A glutamine sits on one helix of the binding site, offering both an amide for hydrogen bonds and a short carbon chain for nonpolar contact. It belongs to the target, 4-oxalocrotonate tautomerase from Novimethylophilus sp., and the binder is a nanobody (VHH). All structures and outcomes here are a computer model's predictions, not measurements.

Target sequence: MPCLRIETTQGWLEGRSAELFARVDAALCQVLKVPPHDSLIRLNEYPEEKLYRPVSASKCHTFIEVALFAGRTLETKRALHATLTQVIVDLGAAEDDVTIALYEVALDNWGIRGGRPASEFSFGFPITI

Starting nanobody: QVQLVETGGGLVQPGGSLRLSCAASGFTFDLILMGWARQVPGKGLEWVSYIFFDSDIGYQDSVKGRFTISRDNAKSTVYLQMNSLKPEDTAVYYCATFLLLGPNSVLINSWGQGTQVTVSS

Co-folded model of the target and the binder:
Amino acid sequence: MPCLRIETTQGWLEGRSAELFARVDAALCQVLKVPPHDSLIRLNEYPEEKLYRPVSASKCHTFIEVALFAGRTLETKRALHATLTQVIVDLGAAEDDVTIALYEVALDNWGIRGGRPASEFSFGFPITI
Amino acid sequence: QVQLVETGGGLVQPGGSLRLSCAASGFTFDLILMGWARQVPGKGLEWVSYIFFDSDIGYQDSVKGRFTISRDNAKSTVYLQMNSLKPEDTAVYYCATFLLLGPNSVLINSWGQGTQVTVSS
């Protein structure tokens, strides 16, 4: 159950939030092998004056935070970085405008299904890939 | 910048075989979902097969058992071995980058110039 926050400047997405969500969810399924529609994805768009960007960034600069189950391999995380970057680029950003942070959260630290640690459940998808 | 160059098309008789190759550059080849799409005359672009870094492989139902996708990461090359070719396989074949939207739903992001495959008596 990945939880994402996507932050960028207002305007350049031109109201394509539904398309963004669908493509991001597809990327998570493709790379992490999680079920479709299992992820929480949030988009925050800021007015230009409310977002301080790195000097090299354009208005399309996009920061993606991903909280995910710990245990993925470096190879899978590399694929996640690459695939999420391509999703944002295909919507109109440059590759250098995308920054991603992955927060690996141990299963004991996820409260799910009525407030129980995720470590108490079996999942129908691999988590150590 | 993504660049994809297809080769290996041609004219072949029904039941024959062809091997398509795709040279890729300008991106992290081995980390992106790649595959083949085709444009059959009078129809739109349809996906044919895909391959991912973790050996996740898919085929369109109409080509299962006849086509085999593979890749050589050292050469940044994707292949499509097409056996038992039928006239309905006649199309322009494109190497492409993909995003899987669902079990039988694929977004085709970038593609090359294509290579013609003609299956005819």

Numbering runs sequentially along each chain and follows no antibody scheme. The glutamine is target Q30, met at the start by binder L33, F52 and the backbone of L100. The binder's CDR1 loop lies against a second helix around target A79 and A82, CDR2 pairs its D54 and D56 with target K33, and CDR3 covers target R23, A26 and A27. Each mutant is made from the best design so far, called the reference, and compared with it.

## Mutant 1

What do L33M, F53L and L99R do together? They are predicted to destabilize the complex. In the reference, binder L33 rests on target Q30, F53 on target E75 and A79, and L99 on target R23, A26 and A27. An arginine beside target R23 could bring charge repulsion, but the mutant cannot be placed reliably, and no single edit can be blamed.

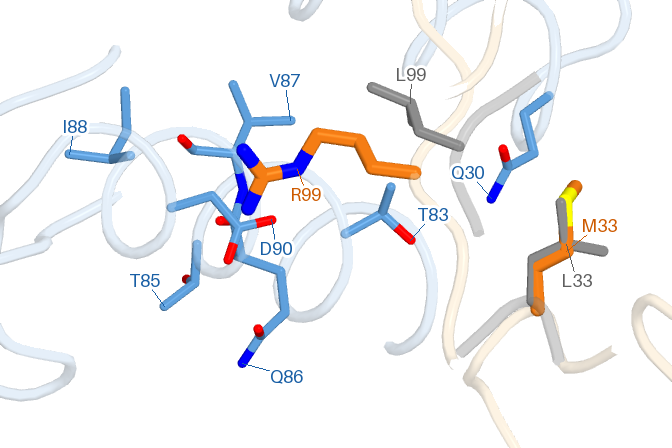
L99R and L33M laid onto the earlier pose, with old side chains gray, new ones orange, and target Q30, T83, T85, Q86, V87, I88 and D90 blue. Each close-up shows one of several predicted models, with close polar atoms joined by dashes; the text goes by what most predictions agree on, which may be fewer bonds.

## Mutant 2

How does CDR3 take L100I with V106P? The result is a large predicted loss, with no dependable binding geometry. Binder L100 normally hydrogen-bonds to target Q30 through its backbone, while V106 has no lasting contact. Isoleucine branches close to the backbone and proline restricts its rotation, so either might reshape the loop.

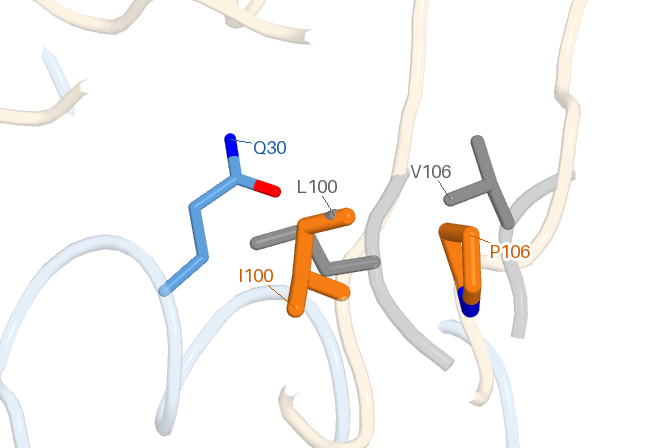
L100I and V106P, shown with target Q30.

## Mutant 3

What happens with F52L alone? This mutant ranks far lower, and the starting design remains the reference. The ring of binder F52, in CDR2, lies against target Q30 and V31. The smaller leucine may fill that space poorly among its present neighbours, though the new arrangement is too uncertain to tell.

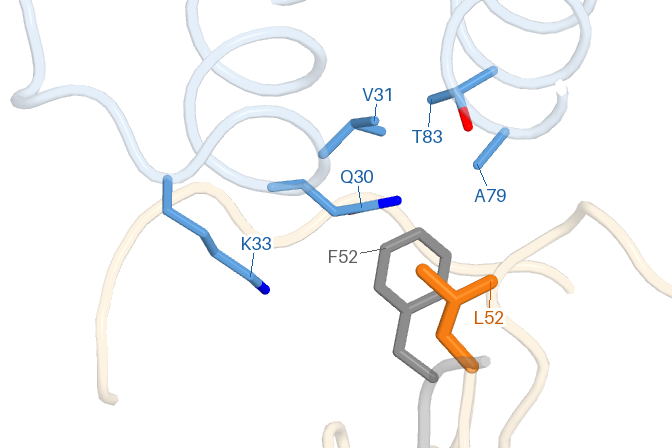
F52L beside target Q30, V31, K33, A79 and T83.

## Mutant 4

And if F52L comes with L31Y and L33A? The combination ranks higher and becomes the reference. In CDR1, Y31 keeps leucine's contacts with target R78 and A79, gives up A82, and both touches and hydrogen-bonds to target E75. Binder A33 only grazes target Q30, while L52 still sits against it.

The nanobody shifts, bringing its T28, L100 and L101 against target A82, Q30 and A26, respectively. Smaller side chains at 33 and 52 may let it settle while tyrosine reaches the glutamate. The credit belongs to the set, and the effect of F52L appears to depend on its neighbours.

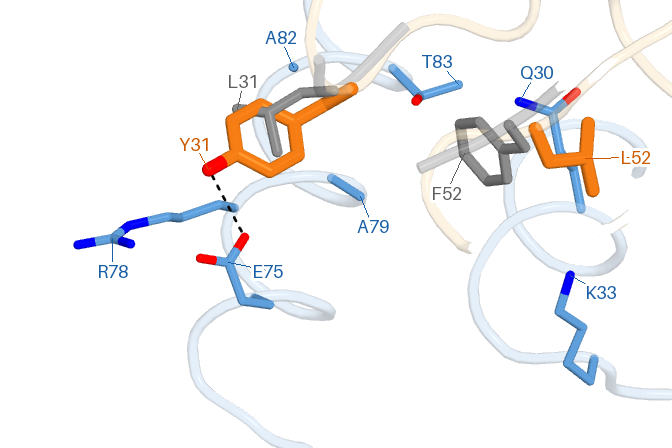
L31Y and F52L among target Q30, K33, E75, R78, A79, A82 and T83.

## Mutant 5

What comes of pairing L100I with G102T? The pair is predicted to stabilize the complex, and both edits are carried forward. Binder I100 keeps the backbone hydrogen bond to target Q30, though leucine's packing there is absent. T102 meets target P36, where glycine had no steady partner, and binder L101 adds contacts with target D25 and P36. Wider coverage by CDR3 may explain the gain, but neither edit is tested alone.

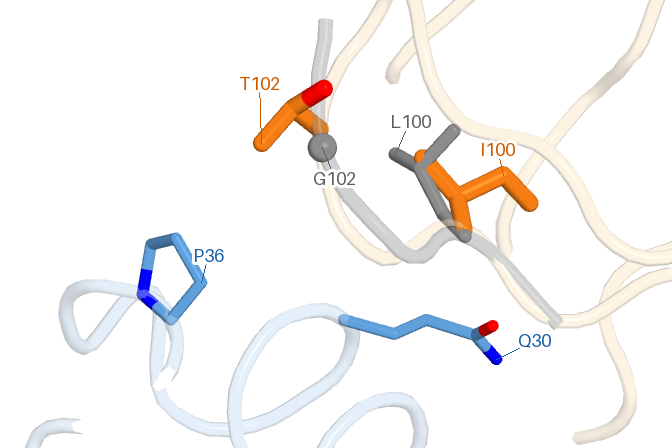
L100I and G102T with target Q30 and P36.

## Mutant 6

How do I32E, A33V and L99P fare? They are computed to be strongly unfavorable, leaving no trustworthy pose. In the reference, binder I32 contacts target A82 and Q86, A33 skims target Q30, and L99 lies on target R23, A27 and V87. Glutamate could bury a charge, valine could crowd the glutamine, and proline could distort CDR3. Any of these might contribute.

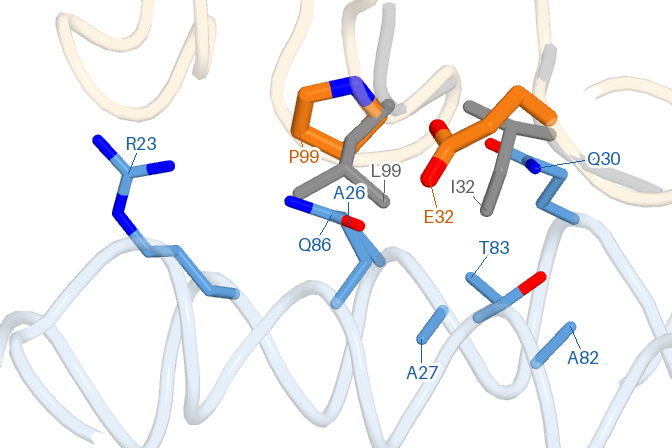
L99P and I32E laid onto the earlier pose, with target R23, A26, A27, Q30, A82, T83 and Q86.

## Mutant 7

What is the effect of F98Y with N109Q? A large predicted loss follows, and the binder's placement becomes uncertain. In the reference's CDR3, F98 brushes target Q30 and N109 hydrogen-bonds to target R23. Both edits lengthen a side chain, by a hydroxyl and a methylene respectively, so limited room is one possible cause.

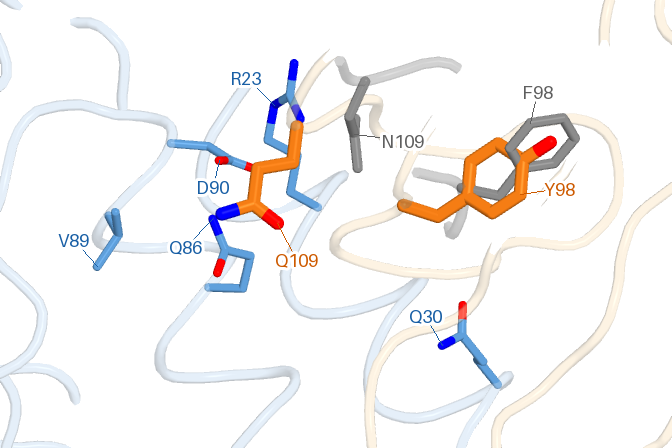
N109Q and F98Y overlaid on the earlier pose, near target R23, Q30, Q86, V89 and D90.

## Mutant 8

Where do Y31F and F98W leave the design? It ranks far lower, with no clear docking position. Phenylalanine lacks the hydroxyl that presumably links binder Y31 to target E75, and tryptophan adds bulk where F98 makes only glancing contact with target Q30. The two possible costs cannot be separated.

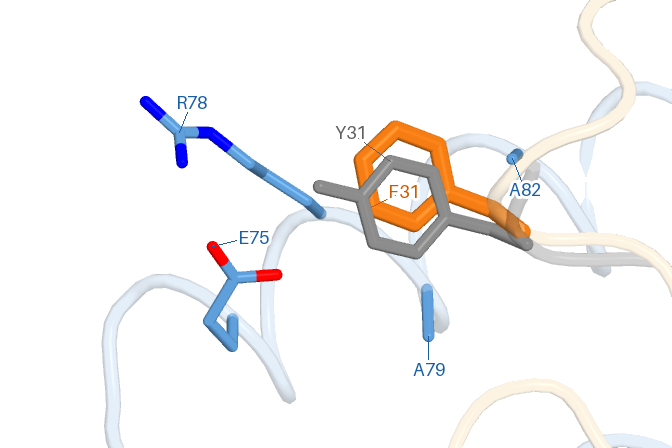
Y31F laid onto the earlier pose, with target E75, R78, A79 and A82.

## Mutant 9

What does a negative charge in CDR3, S105D, bring? It brings a predicted loss. Binder S105 has no steady contact, whereas D105 forms salt bridges with target R113 and R116 and touches target F121. These partners lie outside the original site, and the nanobody sits differently. New salt bridges need not make up for the interface they replace.

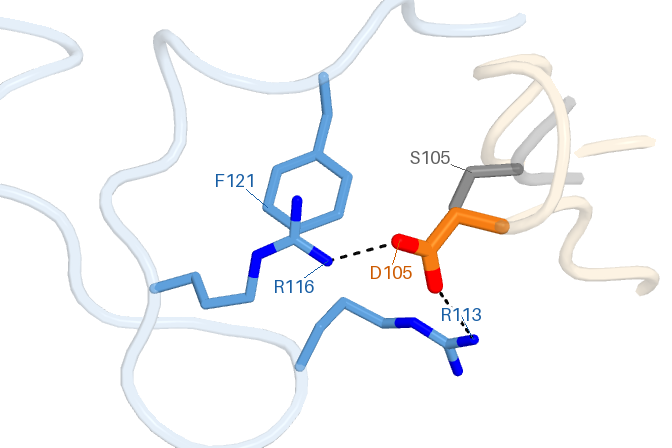
S105D with target R113, R116 and F121, the old binder laid onto the new pose.

## Mutant 10

How does V106P behave by itself? It is predicted to destabilize the complex greatly. Binder V106 has no regular partner, and P106 scarcely reaches target R113 in a shifted pose. With no direct contact to lose, the likely cause is proline's constraint on loop shape, which could also have contributed in mutant 2.

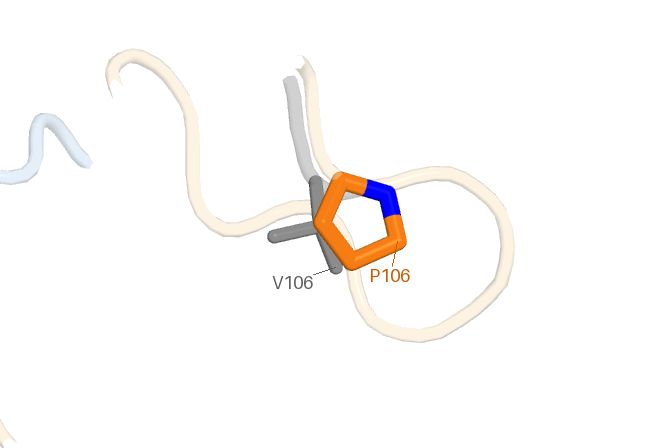
V106P, with the old binder laid onto the new pose and no target residue near enough to draw.

## Mutant 11

What if Y31L and L52F restore two starting residues? The reversal is computed to be highly unfavorable, and no reliable pose emerges. Leucine cannot reproduce the side-chain hydrogen bond from binder Y31 to target E75, and phenylalanine puts a ring where L52 meets target Q30. Residues that served in the starting design may no longer fit alongside binder A33 and the edited CDR3.

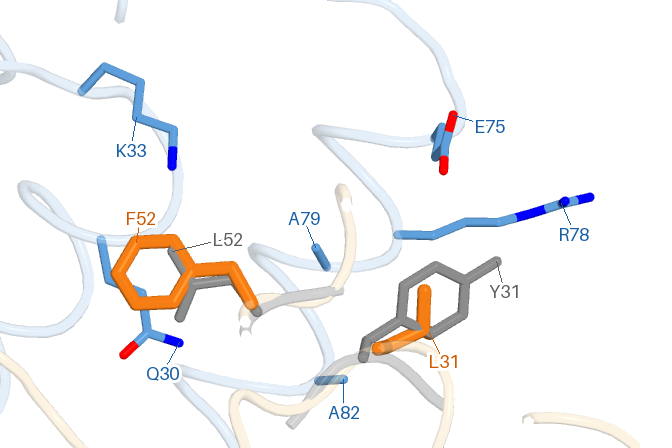
Y31L and L52F among target Q30, K33, E75, R78, A79 and A82.

## Mutant 12

How does a larger side chain, L101W, compare? It ranks lower. Binder L101 nestles among target D25, A26, C29 and P36. In a different pose, W101 lies against target F69 and L107, and its backbone hydrogen-bonds to target R72. The original niche may suit leucine but be too small for an indole ring.

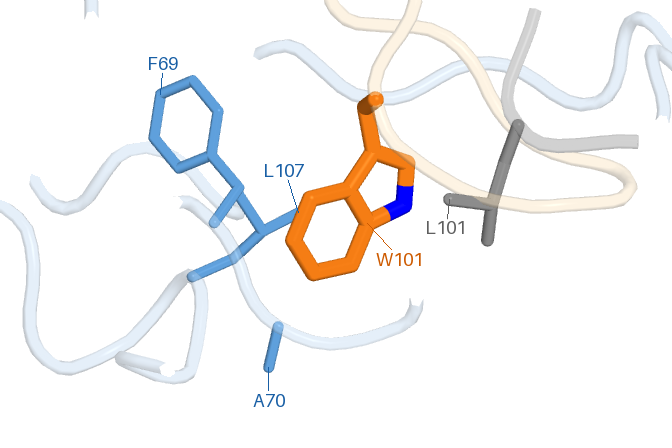
L101W with target F69, A70 and L107, the old binder laid onto the new pose.

## Mutant 13

What follows from Y31G with F53L? The predicted loss is large. Binder Y31's contacts with target E75, R78 and A79 give way to a backbone hydrogen bond from G31 to target T83. Binder F53 spans target V31, T76 and A79, but L53 reaches only target E75.

Elsewhere, binder T28 gains hydrogen bonds to target E95, and binder D30 meets target R78. However, binder D54 loses its salt bridge to target K33, and L101 leaves target D25 and P36. The two rings may together help seat the whole interface.

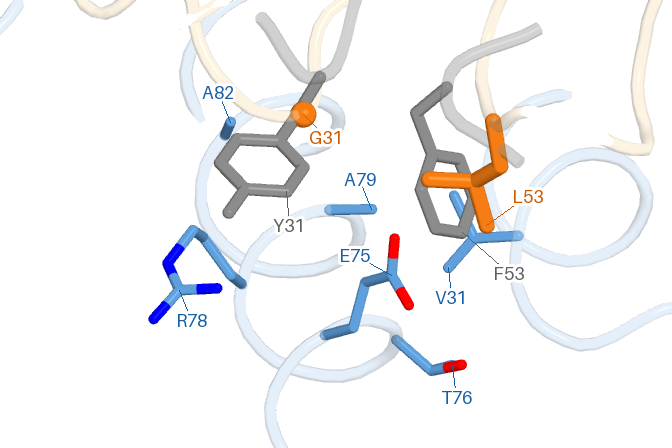
Y31G and F53L with target V31, E75, T76, R78, A79 and A82.

## Mutant 14

What does N109A do near the end of CDR3? It gives a predicted gain and joins the reference. Binder N109's hydrogen bond to target R23 disappears, A109 only brushes target R23 and D90, and binder S110 gains a hydrogen bond to D90. A small side chain may let the loop settle more easily, which would also fit the loss seen when the longer N109Q accompanies F98Y.

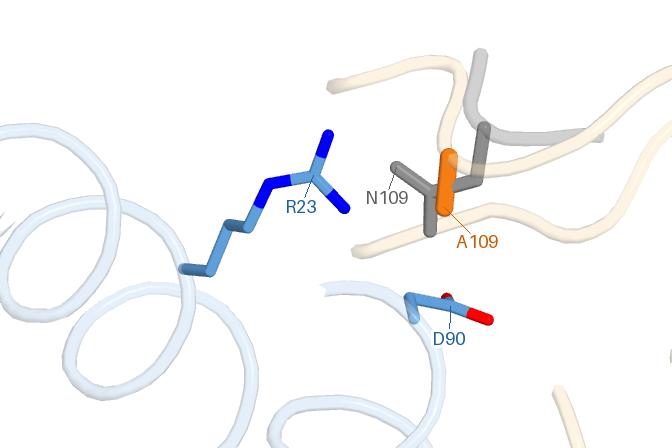
N109A with target R23 and D90.

## Mutant 15

How does swapping an amide for an acid, N104D, turn out? The mutant ranks far lower. Binder N104 has no persistent contact, while D104 makes a backbone-to-backbone hydrogen bond with target F125 in a different pose. As with S105D, negative charge in this stretch accompanies relocation, but the contacts do not explain why.

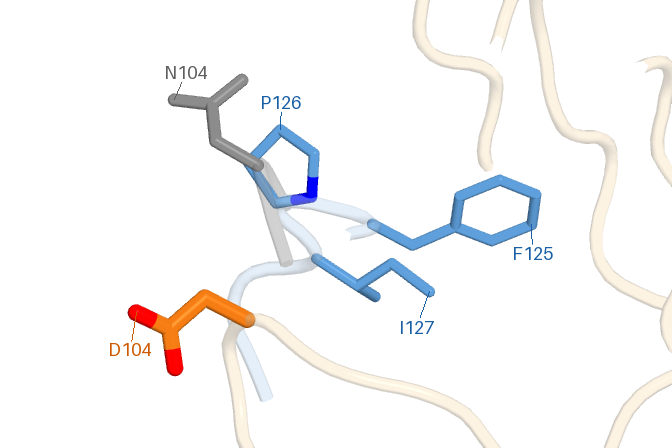
N104D with target F125, P126 and I127, the old binder laid onto the new pose.

## Mutant 16

What about the polar edit I100Q? It is computed to be very unfavorable. In the current reference, binder I100 lies against target Q30 and holds it through backbone hydrogen bonding, including to Q30's own backbone. Q100 instead touches target M1 and F69 in another pose, bonding to M1's backbone. Leucine and isoleucine both support the link to Q30, suggesting that a nonpolar side chain helps position the loop.

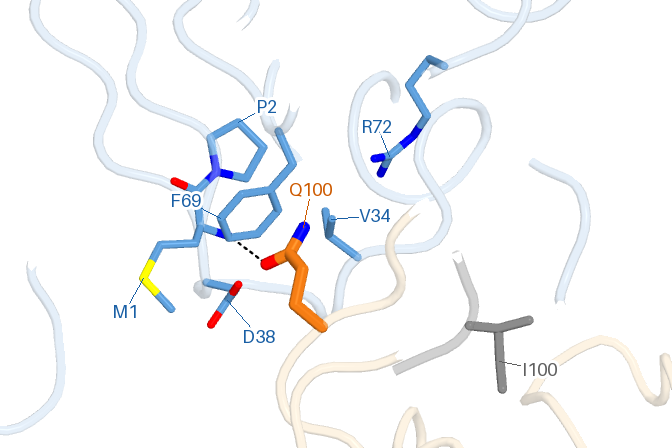
I100Q with target M1, P2, V34, D38, F69 and R72, the old binder laid onto the new pose.

## Mutant 17

What do T28N and L107I change? They are predicted to stabilize the complex, and both are kept. In CDR1, T28's faint contact with target E95 gives way to N28 resting on target A82. In CDR3, I107 lies against target R23 as leucine did, while binder S110 loses its hydrogen bond to target D90. A better fit at the edges may outweigh that loss, though neither edit is isolated.

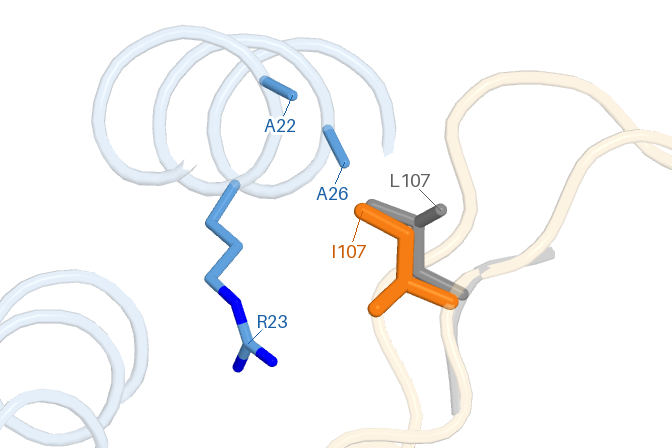
L107I beside target A22, R23 and A26.

## The resulting design

Mutant 17 is the best design overall. It ranks far higher than the start, has a confidently predicted interface, and carries T28N, L31Y, L33A, F52L, L100I, G102T, L107I and N109A.

Final nanobody: QVQLVETGGGLVQPGGSLRLSCAASGFNFDYIAMGWARQVPGKGLEWVSYILFDSDIGYQDSVKGRFTISRDNAKSTVYLQMNSLKPEDTAVYYCATFLILTPNSVIIASWGQGTQVTVSS

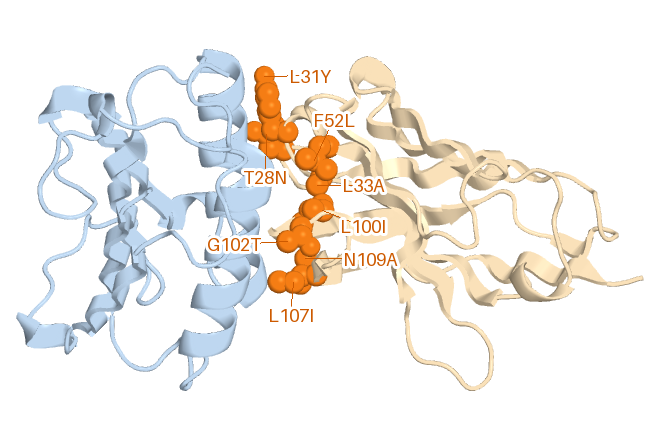
The whole final complex, with the target pale blue, the binder pale orange, and side chains that differ from the start as orange spheres.

The predictions favor a binder that covers both helices and holds target Q30 with its CDR3 backbone. Aliphatic side chains carry that loop: L99 against target R23, A27 and V87, I100 at target Q30, L101 among target D25, A26, C29 and P36, and I107 along target R23. Binder T102 adds to the cover of target P36, and a small alanine is preferred at binder position 109.

In CDR1 and CDR2, the favored arrangement puts aromatic Y31 and F53 against target E75 and A79, with the tyrosine also supplying a hydrogen bond. Binder N28 and I32 cover target A82, and acidic D54 and D56 pair with target K33. Binder L52 is favored in company with Y31 and A33, but not alone.

The predictions disfavor proline at binder position 106, aspartate at 104 or 105, glutamine at 100 and tryptophan at 101. Less directly, since those edits come in combinations, they also argue against enlarging F98, replacing L99 with arginine or proline, or giving up the rings at 31 and 53.